Q: What is the target?

A: It is a cold-shock protein from Streptomyces. The site is mostly a surface of strands, with some neighbouring loops. Structures and effects on binding alike are computed, not measured.

Q: We begin from these sequences, numbered sequentially along each chain.

Target: MPDGIVEWFDAEQGIGMIHQQDETQKVTVERAAVYGGDARRGLLPGDRVRFGITRDKDGVRADNIRRIPPGDFRCARQADC

Starting antibody Fv: VH: QVQLQQSGAELMNPGASVKISCKSTGYTFTSDTIEWVKQRPGHGLEWMGEILLVFGTANHNEKFKGKAIFTADASSNTAYMELSSLTSEDSAVYYCARSPYSRLQPLAYWGQGTLVTVSA VL: DVLMTQTPLSLPVSLGDQASISCRSSQTGPFGKPNLLLEWYLQKPGQSPKLLIYKVSNRASGVPDRVSGSGSGTDFTLKISRVEAEDLGVYYCFQSLQNTETFGGGTKLEIK

Co-folded model of the target and the binder:
């Protein structure tokens, strides 16, 4: 499951965008795809997340999204964390 | 006071490479992106790409893949753009801008621009 | 990629006139939603661009009430109710909703 950082999330419309750690392409997110207790809080810009990718006729989007502590990031180099 | 200070103007020969810097003061490069924008004389603004500082991950306008390389040095709060194989088409002002992860004022902070002139 | 089409290319006005600039995107936002991160910038000669409007209709700090943004779907408008000398320059719309980000071609607001 890739890691990323939330670029933005609009709480009213329940949609947002994630920068992936290891990919250049950003992925979209819906509130419904946020896992567990983080779904009630919603996502905030700068949140560090782990997620799956869904690719279908509606496009590419993140799924099973959860926040992760900063120390749990899978950085390419430790200085990048 | 967030400020973006770019390196000075460059006069370059065709075929050379140039590296432009963009130093941020008054703010820490954490989860922000640095956006790079090209403007040829008498032309509009053209988005070149961005770098996410925490990952060092670049996202390019397809037109500039292979032309521009984006890097950053967190210890000096400086982002860089390197342009390769310079031609007259690369003669432009290049801006850096900061896009905070906030829905209040994206690209609220711009560098002063760096003029690159590629001699004929 | 999302294409942003601005009209007109040049908009000559007299001081005190109302000005209206159109920006049309080739795509909606993610999940069929409106383009939420539609922005407007003003660039005066020899200066860096300056943010005027973000999220379609929100004025940036220090932007006067006579400057307003509106729109939905793929069609967006910047309006200036009474043009003053400080409003002259080139206006750009900008979108960042998709993987790539795109400026419109620009609209030069100038005196007749």
């Amino acid at each position: 499951m890739p890691d990323g950082i939330v670029e933005w999330f609009d709480a009213e419309q329940g949609i947002g965008m994630i920068h992936q750690q290891d990919e250049t392409q950003k992925v979209t997110v819906e509130r419904a795809a946020v896992y567990g207790g983080d779904a009630r809080r919603g996502l905030l810009p700068g949140d560090r997340v782990r997620f799956g990718i869904t690719r279908d006729k509606d496009g590419v989007r993140a799924d099973n999204i959860r926040r992760i502590p900063p120390g749990d990031f899978r950085c390419a180099r430790q200085a990048d964390c | 006071q967030v400020q973006l200070q770019q390196s000075g103007a460059e006069l370059m020969n065709p075929g050379a490479s140039v590296k432009i810097s963009c130093k941020s003061t008054g703010y820490t490069f954490t989860s922000d992106t640095i956006e790079w924008v090209k403007q040829r004389p008498g032309h509009g603004l053209e988005w070149m790409g961005e770098i996410l500082l925490v990952f060092g991950t670049a996202n390019h306008n397809e037109k500039f893949k292979g032309k521009a390389i984006f890097t950053a040095d967190a210890s000096s709060n400086t982002a860089y753009m390197e342009l390769s194989s310079l031609t007259s088409e690369d003669s432009a002002v290049y801006y850096c801008a900061r896009s905070p992860y906030s829905r209040l004022q994206p690209l609220a902070y711009w560098g002063q621009g760096t003029l690159v002139t590629v001699s004929a | 990629d999302v294409l942003m089409t601005q009209t007109p290319l040049s908009l000559p006005v007299s001081l005190g006139d109302q000005a209206s600039i159109s920006c049309r995107s080739s795509q909606t936002g993610p999940f069929g939603k409106p383009n939420l991160l539609l922005e407007w910038y003003l660039q005066k000669p020899g200066q860096s661009p300056k943010l005027l409007i973000y999220k379609v209709s929100n004025r940036a700090s220090g932007v006067p009430d006579r400057v307003s943004g509106s729109g939905s779907g793929t069609d967006f408008t910047l309006k200036i109710s009474r043009v003053e000398a400080e409003d002259l320059g080139v206006y750009y719309c900008f979108q960042s909703l998709q993987n790539t980000e795109t400026f419109g071609g620009g609209t030069k607001l100038e005196i007749k």

What holds the pair together?

A: Heavy F55 lies against the target's G4, I5, Q20, Q21 and F73, while light F31 covers I15, T28, V29, E30 and R61. Light L36, L37 and L97 gather around target W8. Salt bridges join heavy E50 and light E101 to target K26, and light K55 to target D10.

Q: What does heavy P100→D do?

A: Predicted affinity rises sharply, and this design becomes the baseline. Neither residue keeps a steady hold on the target, so the effect is probably indirect: removing proline may let CDR-H3 settle differently. Elsewhere, heavy S31 gains contact with target P45, and heavy L52 with I5.

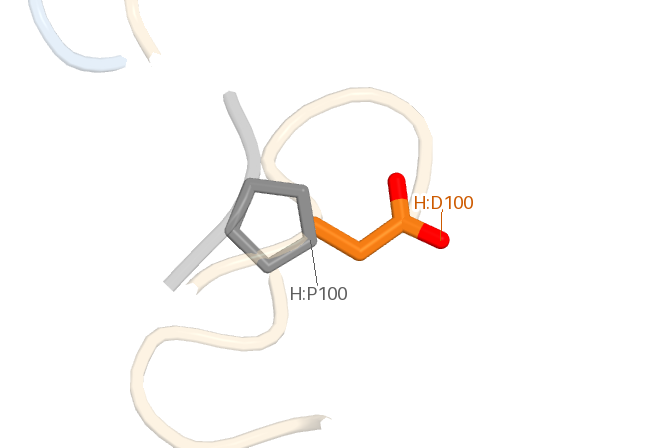
Heavy P100→D has no target residue close enough to draw; close-ups show old side chains in gray, new ones in orange and target residues in blue. In every panel, a dashed line is a polar contact in that particular model; the text goes by what most predictions agree on, which may be fewer bonds.

Q: And heavy T33→I with heavy S99→G?

A: The modelled interface is about as good as before, so the baseline stays. In CDR-H1, isoleucine presses against target E7 and H19, which threonine only grazes, but the new contacts at heavy S31 and L52 disappear. Position 99 has no steady contact either way.

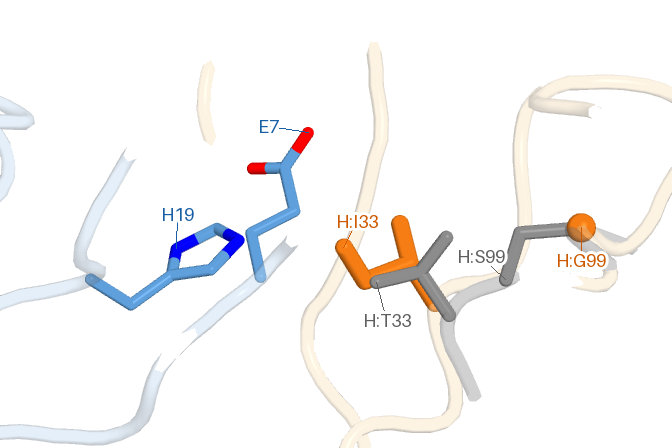
Heavy T33→I and S99→G are shown with target E7 and H19.

Q: What about heavy G56→N with heavy Y101→L?

A: The design is far less likely to bind, by the model. Y101 in CDR-H3 hydrogen-bonds to target E7 and also lies against W8 and P45. Leucine, lacking the ring and hydroxyl, reaches only E7. That is the likelier cause, though N56, which gives up a faint contact with target R77, may contribute.

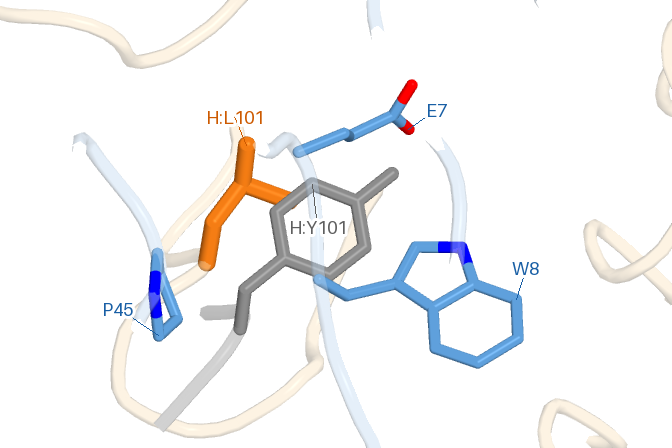
Heavy Y101→L is shown with target E7, W8 and P45.

Q: How does heavy S99→G fare with light E101→K?

A: The modelled interface improves, and both mutations join the baseline. In CDR-L3, lysine removes a repulsion from target E7 but turns the salt bridge with K26 into a meeting of like charges. Relief near E7 may outweigh that cost, or glycine may reshape CDR-H3 without touching the target. Neither mutation is isolated.

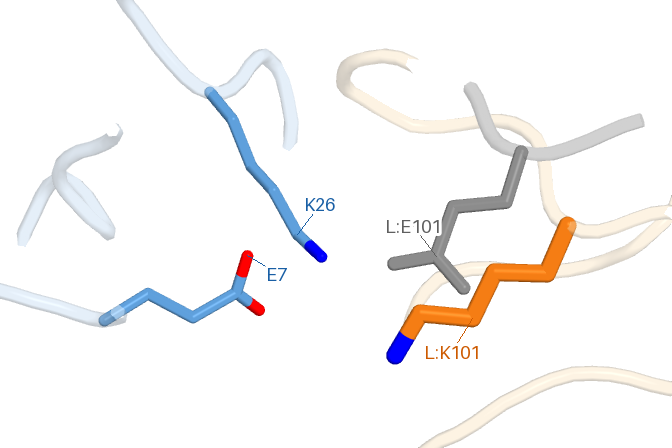
Light E101→K is shown with target E7 and K26.

Q: What if heavy T33→I now comes alone?

A: It is expected to hurt badly. Isoleucine again meets target E7 and H19, where threonine just brushes H19, but light Q98 loses M17 and its backbone hydrogen bond to K26. Added bulk may shift the pose. Only light K101 separates this from the earlier, neutral I33 design, so context appears to matter.

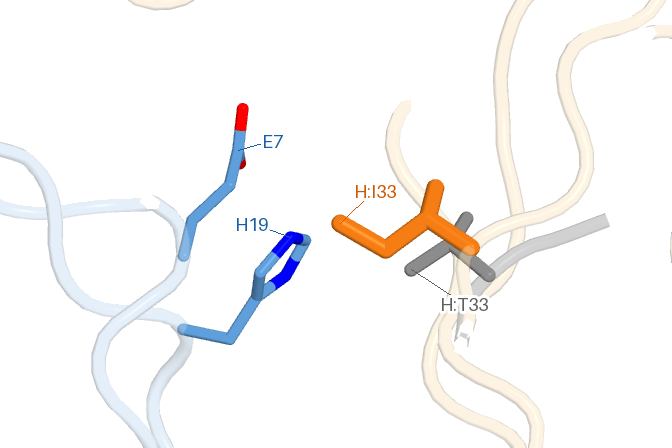
Heavy T33→I is shown with target E7 and H19.

Q: What follows from heavy Y101→N and light L97→N?

A: Predicted affinity falls steeply. Heavy N101 scarcely reaches target E7 and P45 and leaves W8, while light N97 adds only glancing contact with W8 and M17. Light L36 also loses W8 and I15. Small polar side chains probably cover this largely nonpolar patch poorly.

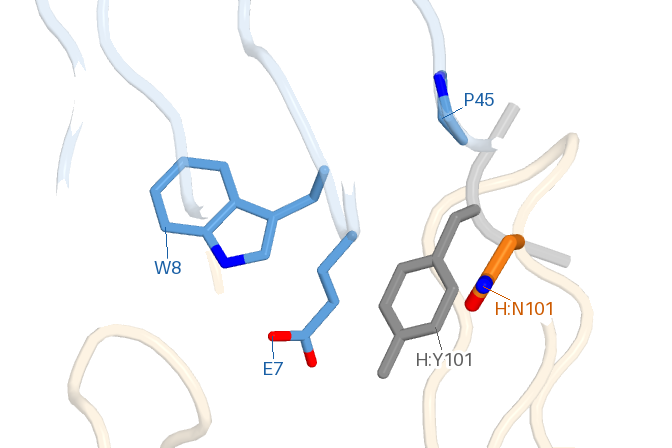
Heavy Y101→N is shown with target E7, W8 and P45.

Q: And heavy T33→Y with light K55→H?

A: The modelled interface deteriorates severely. Tyrosine contacts target E7 and hydrogen-bonds to H19, yet light Q98 again loses its bond to K26. In CDR-L2, mostly uncharged histidine trades salt bridges with target D10 and E12 for a hydrogen bond to D10. Crowding, lost charge or both could be responsible.

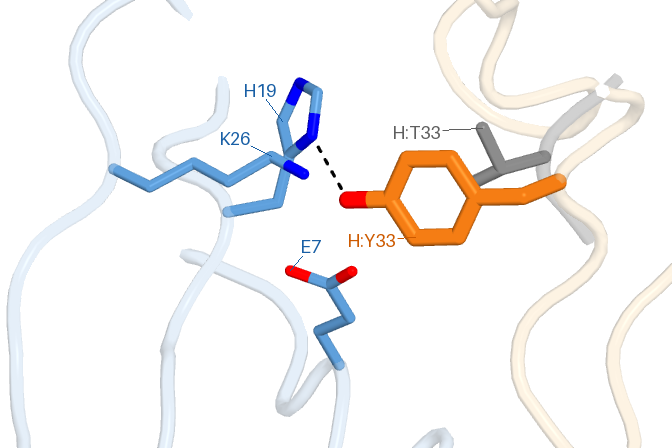
Heavy T33→Y is shown with target E7, H19 and K26.

Q: What does heavy F55→Y do?

A: Predicted affinity is essentially unchanged, and the baseline keeps phenylalanine. Tyrosine in this CDR-H2 position still rests on target G4, I5, Q20 and Q21, giving up F73. The ring seems to do the work, with no evident benefit from the hydroxyl.

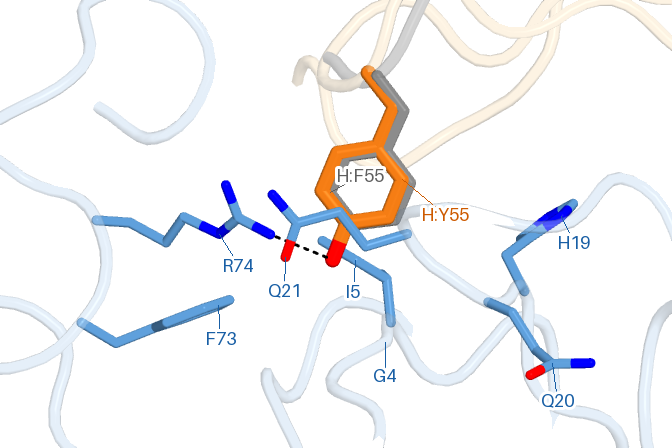
Heavy F55→Y is shown with target residues including G4, I5, Q20, Q21 and F73.

Q: How about heavy E50→Y with heavy L104→I?

A: By the model, this design is much less likely to bind. Tyrosine hydrogen-bonds to target H19 and removes a repulsion from E7, but forfeits the salt bridge with K26. Isoleucine, branching closer to the backbone, loses leucine's contacts with target W8 and D10. Either loss could account for the drop.

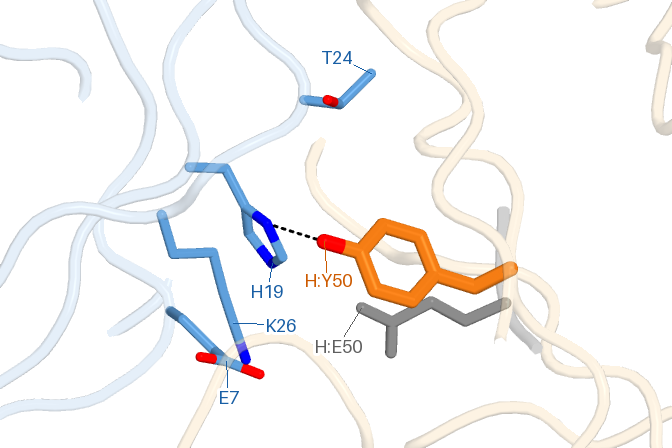
Heavy E50→Y is shown with target E7, H19, T24 and K26.

Q: What happens with light F31→I and light N99→G?

A: The pair is expected to hurt. In CDR-L1, isoleucine leaves target I15, T28, V29 and E30 for D58. Glycine in CDR-L3 gives up asparagine's hydrogen bonds to Q25 and the backbone of T24 and K26. A nonpolar anchor and a polar one go together, so their shares are unclear.

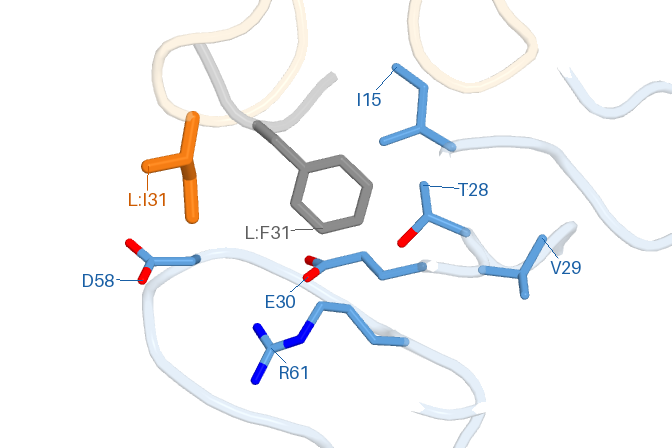
Light F31→I is shown with target I15, T28, V29, E30, D58 and R61.

Q: And heavy F55→T with light K33→M?

A: Predicted affinity falls a long way. Threonine only skims target I5, Q21 and D80, and neighbouring heavy V54 loses I5. Methionine keeps lysine's contact with target I15 and adds Q13, so the missing ring is the more plausible cause.

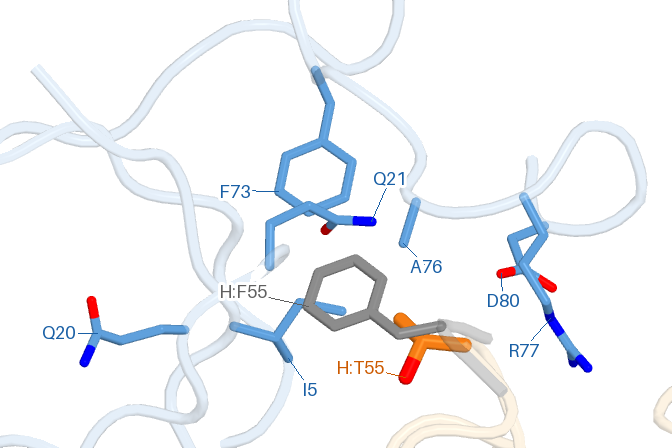
Heavy F55→T is shown with target residues including I5, Q20, Q21, F73 and D80.

Q: What of heavy S31→Y with light N35→F?

A: The modelled interface deteriorates. Tyrosine settles against target I5 and G46, which serine hardly reaches, while light 35 has no steady contact before or after. Light Q98 and N99 lose hydrogen bonds to the backbone of target K26 and T24, so a local gain may be disturbing the wider fit.

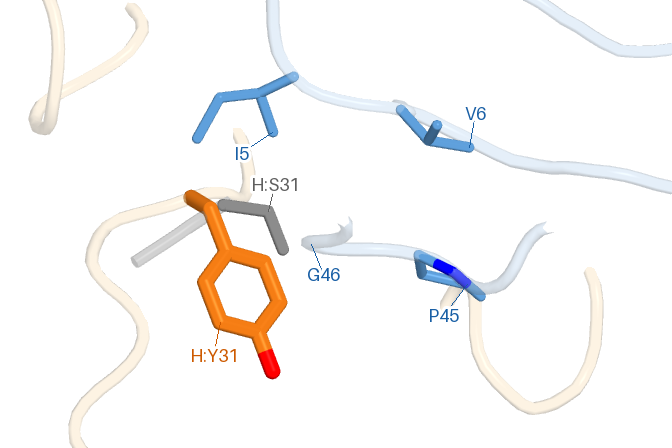
Heavy S31→Y is shown with target I5, V6, P45 and G46.

Q: How does heavy F55→Y fare with light F31→W?

A: The design is less likely to bind, by the model. Y55 behaves as before, and its neutral result alone points to W31. Tryptophan hydrogen-bonds to target E30 but loses phenylalanine's close fit across I15, T28, V29 and E30, perhaps because it is too large.

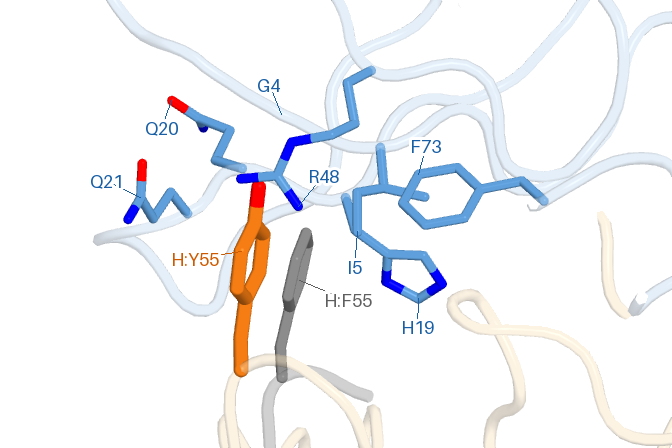
Heavy F55→Y is shown with target residues including G4, I5, Q20, Q21 and F73.

Q: And heavy F55→V with light L37→M?

A: Predicted affinity falls. Valine makes only faint contact with target I5, F73 and D80, whereas methionine preserves leucine's contact with W8. This suggests that heavy 55 needs a broad ring, beyond simply being hydrophobic.

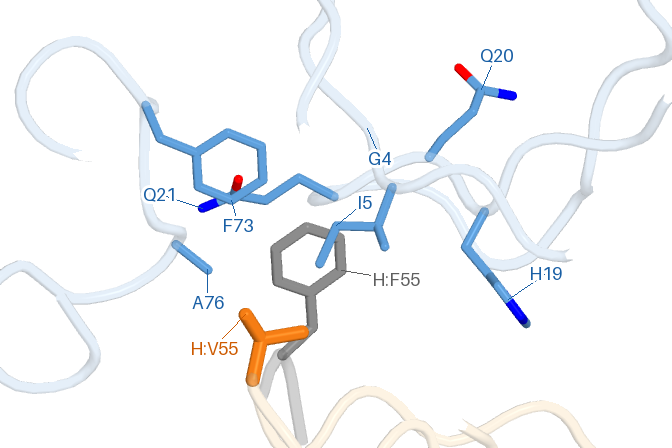
Heavy F55→V is shown with target residues including G4, I5, Q20, Q21 and F73.

Q: What about heavy S31→N with heavy G56→Y?

A: These mutations are expected to hurt. Asparagine firms up contact with target I5 and hydrogen-bonds to the G46 backbone. Tyrosine reaches R77 and D80, where glycine has no steady partner. Light L36 loses D10, but the contacts do not really explain the decline; CDR-H2 may need glycine's flexibility.

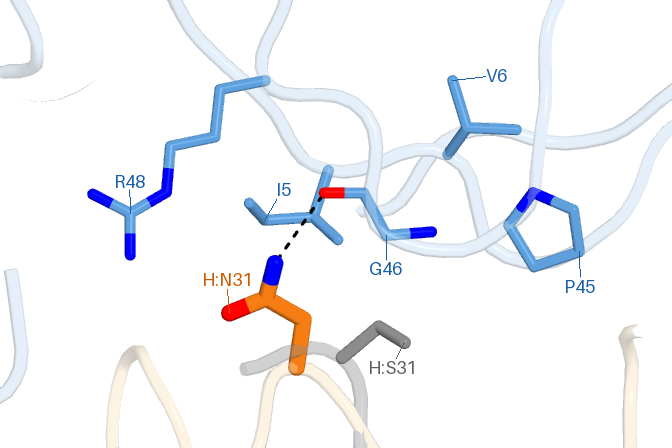
Heavy S31→N is shown with target I5, V6, P45, G46 and R48.

Q: Which design is best overall?

A: It carries heavy S99→G, heavy P100→D and light E101→K. By the model it is far more likely to bind than the start, with moderate confidence in its interface.

Final sequence: VH: QVQLQQSGAELMNPGASVKISCKSTGYTFTSDTIEWVKQRPGHGLEWMGEILLVFGTANHNEKFKGKAIFTADASSNTAYMELSSLTSEDSAVYYCARGDYSRLQPLAYWGQGTLVTVSA VL: DVLMTQTPLSLPVSLGDQASISCRSSQTGPFGKPNLLLEWYLQKPGQSPKLLIYKVSNRASGVPDRVSGSGSGTDFTLKISRVEAEDLGVYYCFQSLQNTKTFGGGTKLEIK

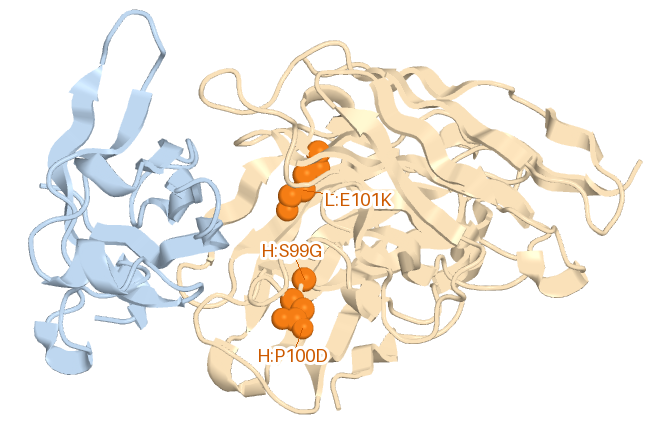
The final complex shows the target in pale blue, the binder in pale orange and the changed side chains as orange spheres.

Q: So what does this target want from a binder?

A: The predictions favor aromatic anchors: phenylalanine or tyrosine at heavy 55 over target I5, Q20 and Q21, tyrosine at heavy 101 over E7, W8 and P45, and phenylalanine at light 31 over I15 and T28 to E30. The best design also has leucines around target W8 at heavy 104 and light 36 and 37. Light K55 pairs with target D10 and E12, heavy E50 with K26, and light N99 hydrogen-bonds to the T24 to K26 loop, though these are altered only in combinations.

The predictions also favor aspartate over proline at heavy 100, and heavy G99 together with light K101. They argue against shrinking the anchors, enlarging light 31, or adding bulk at heavy 31, 33 and 56, where extra contact brings no modelled gain.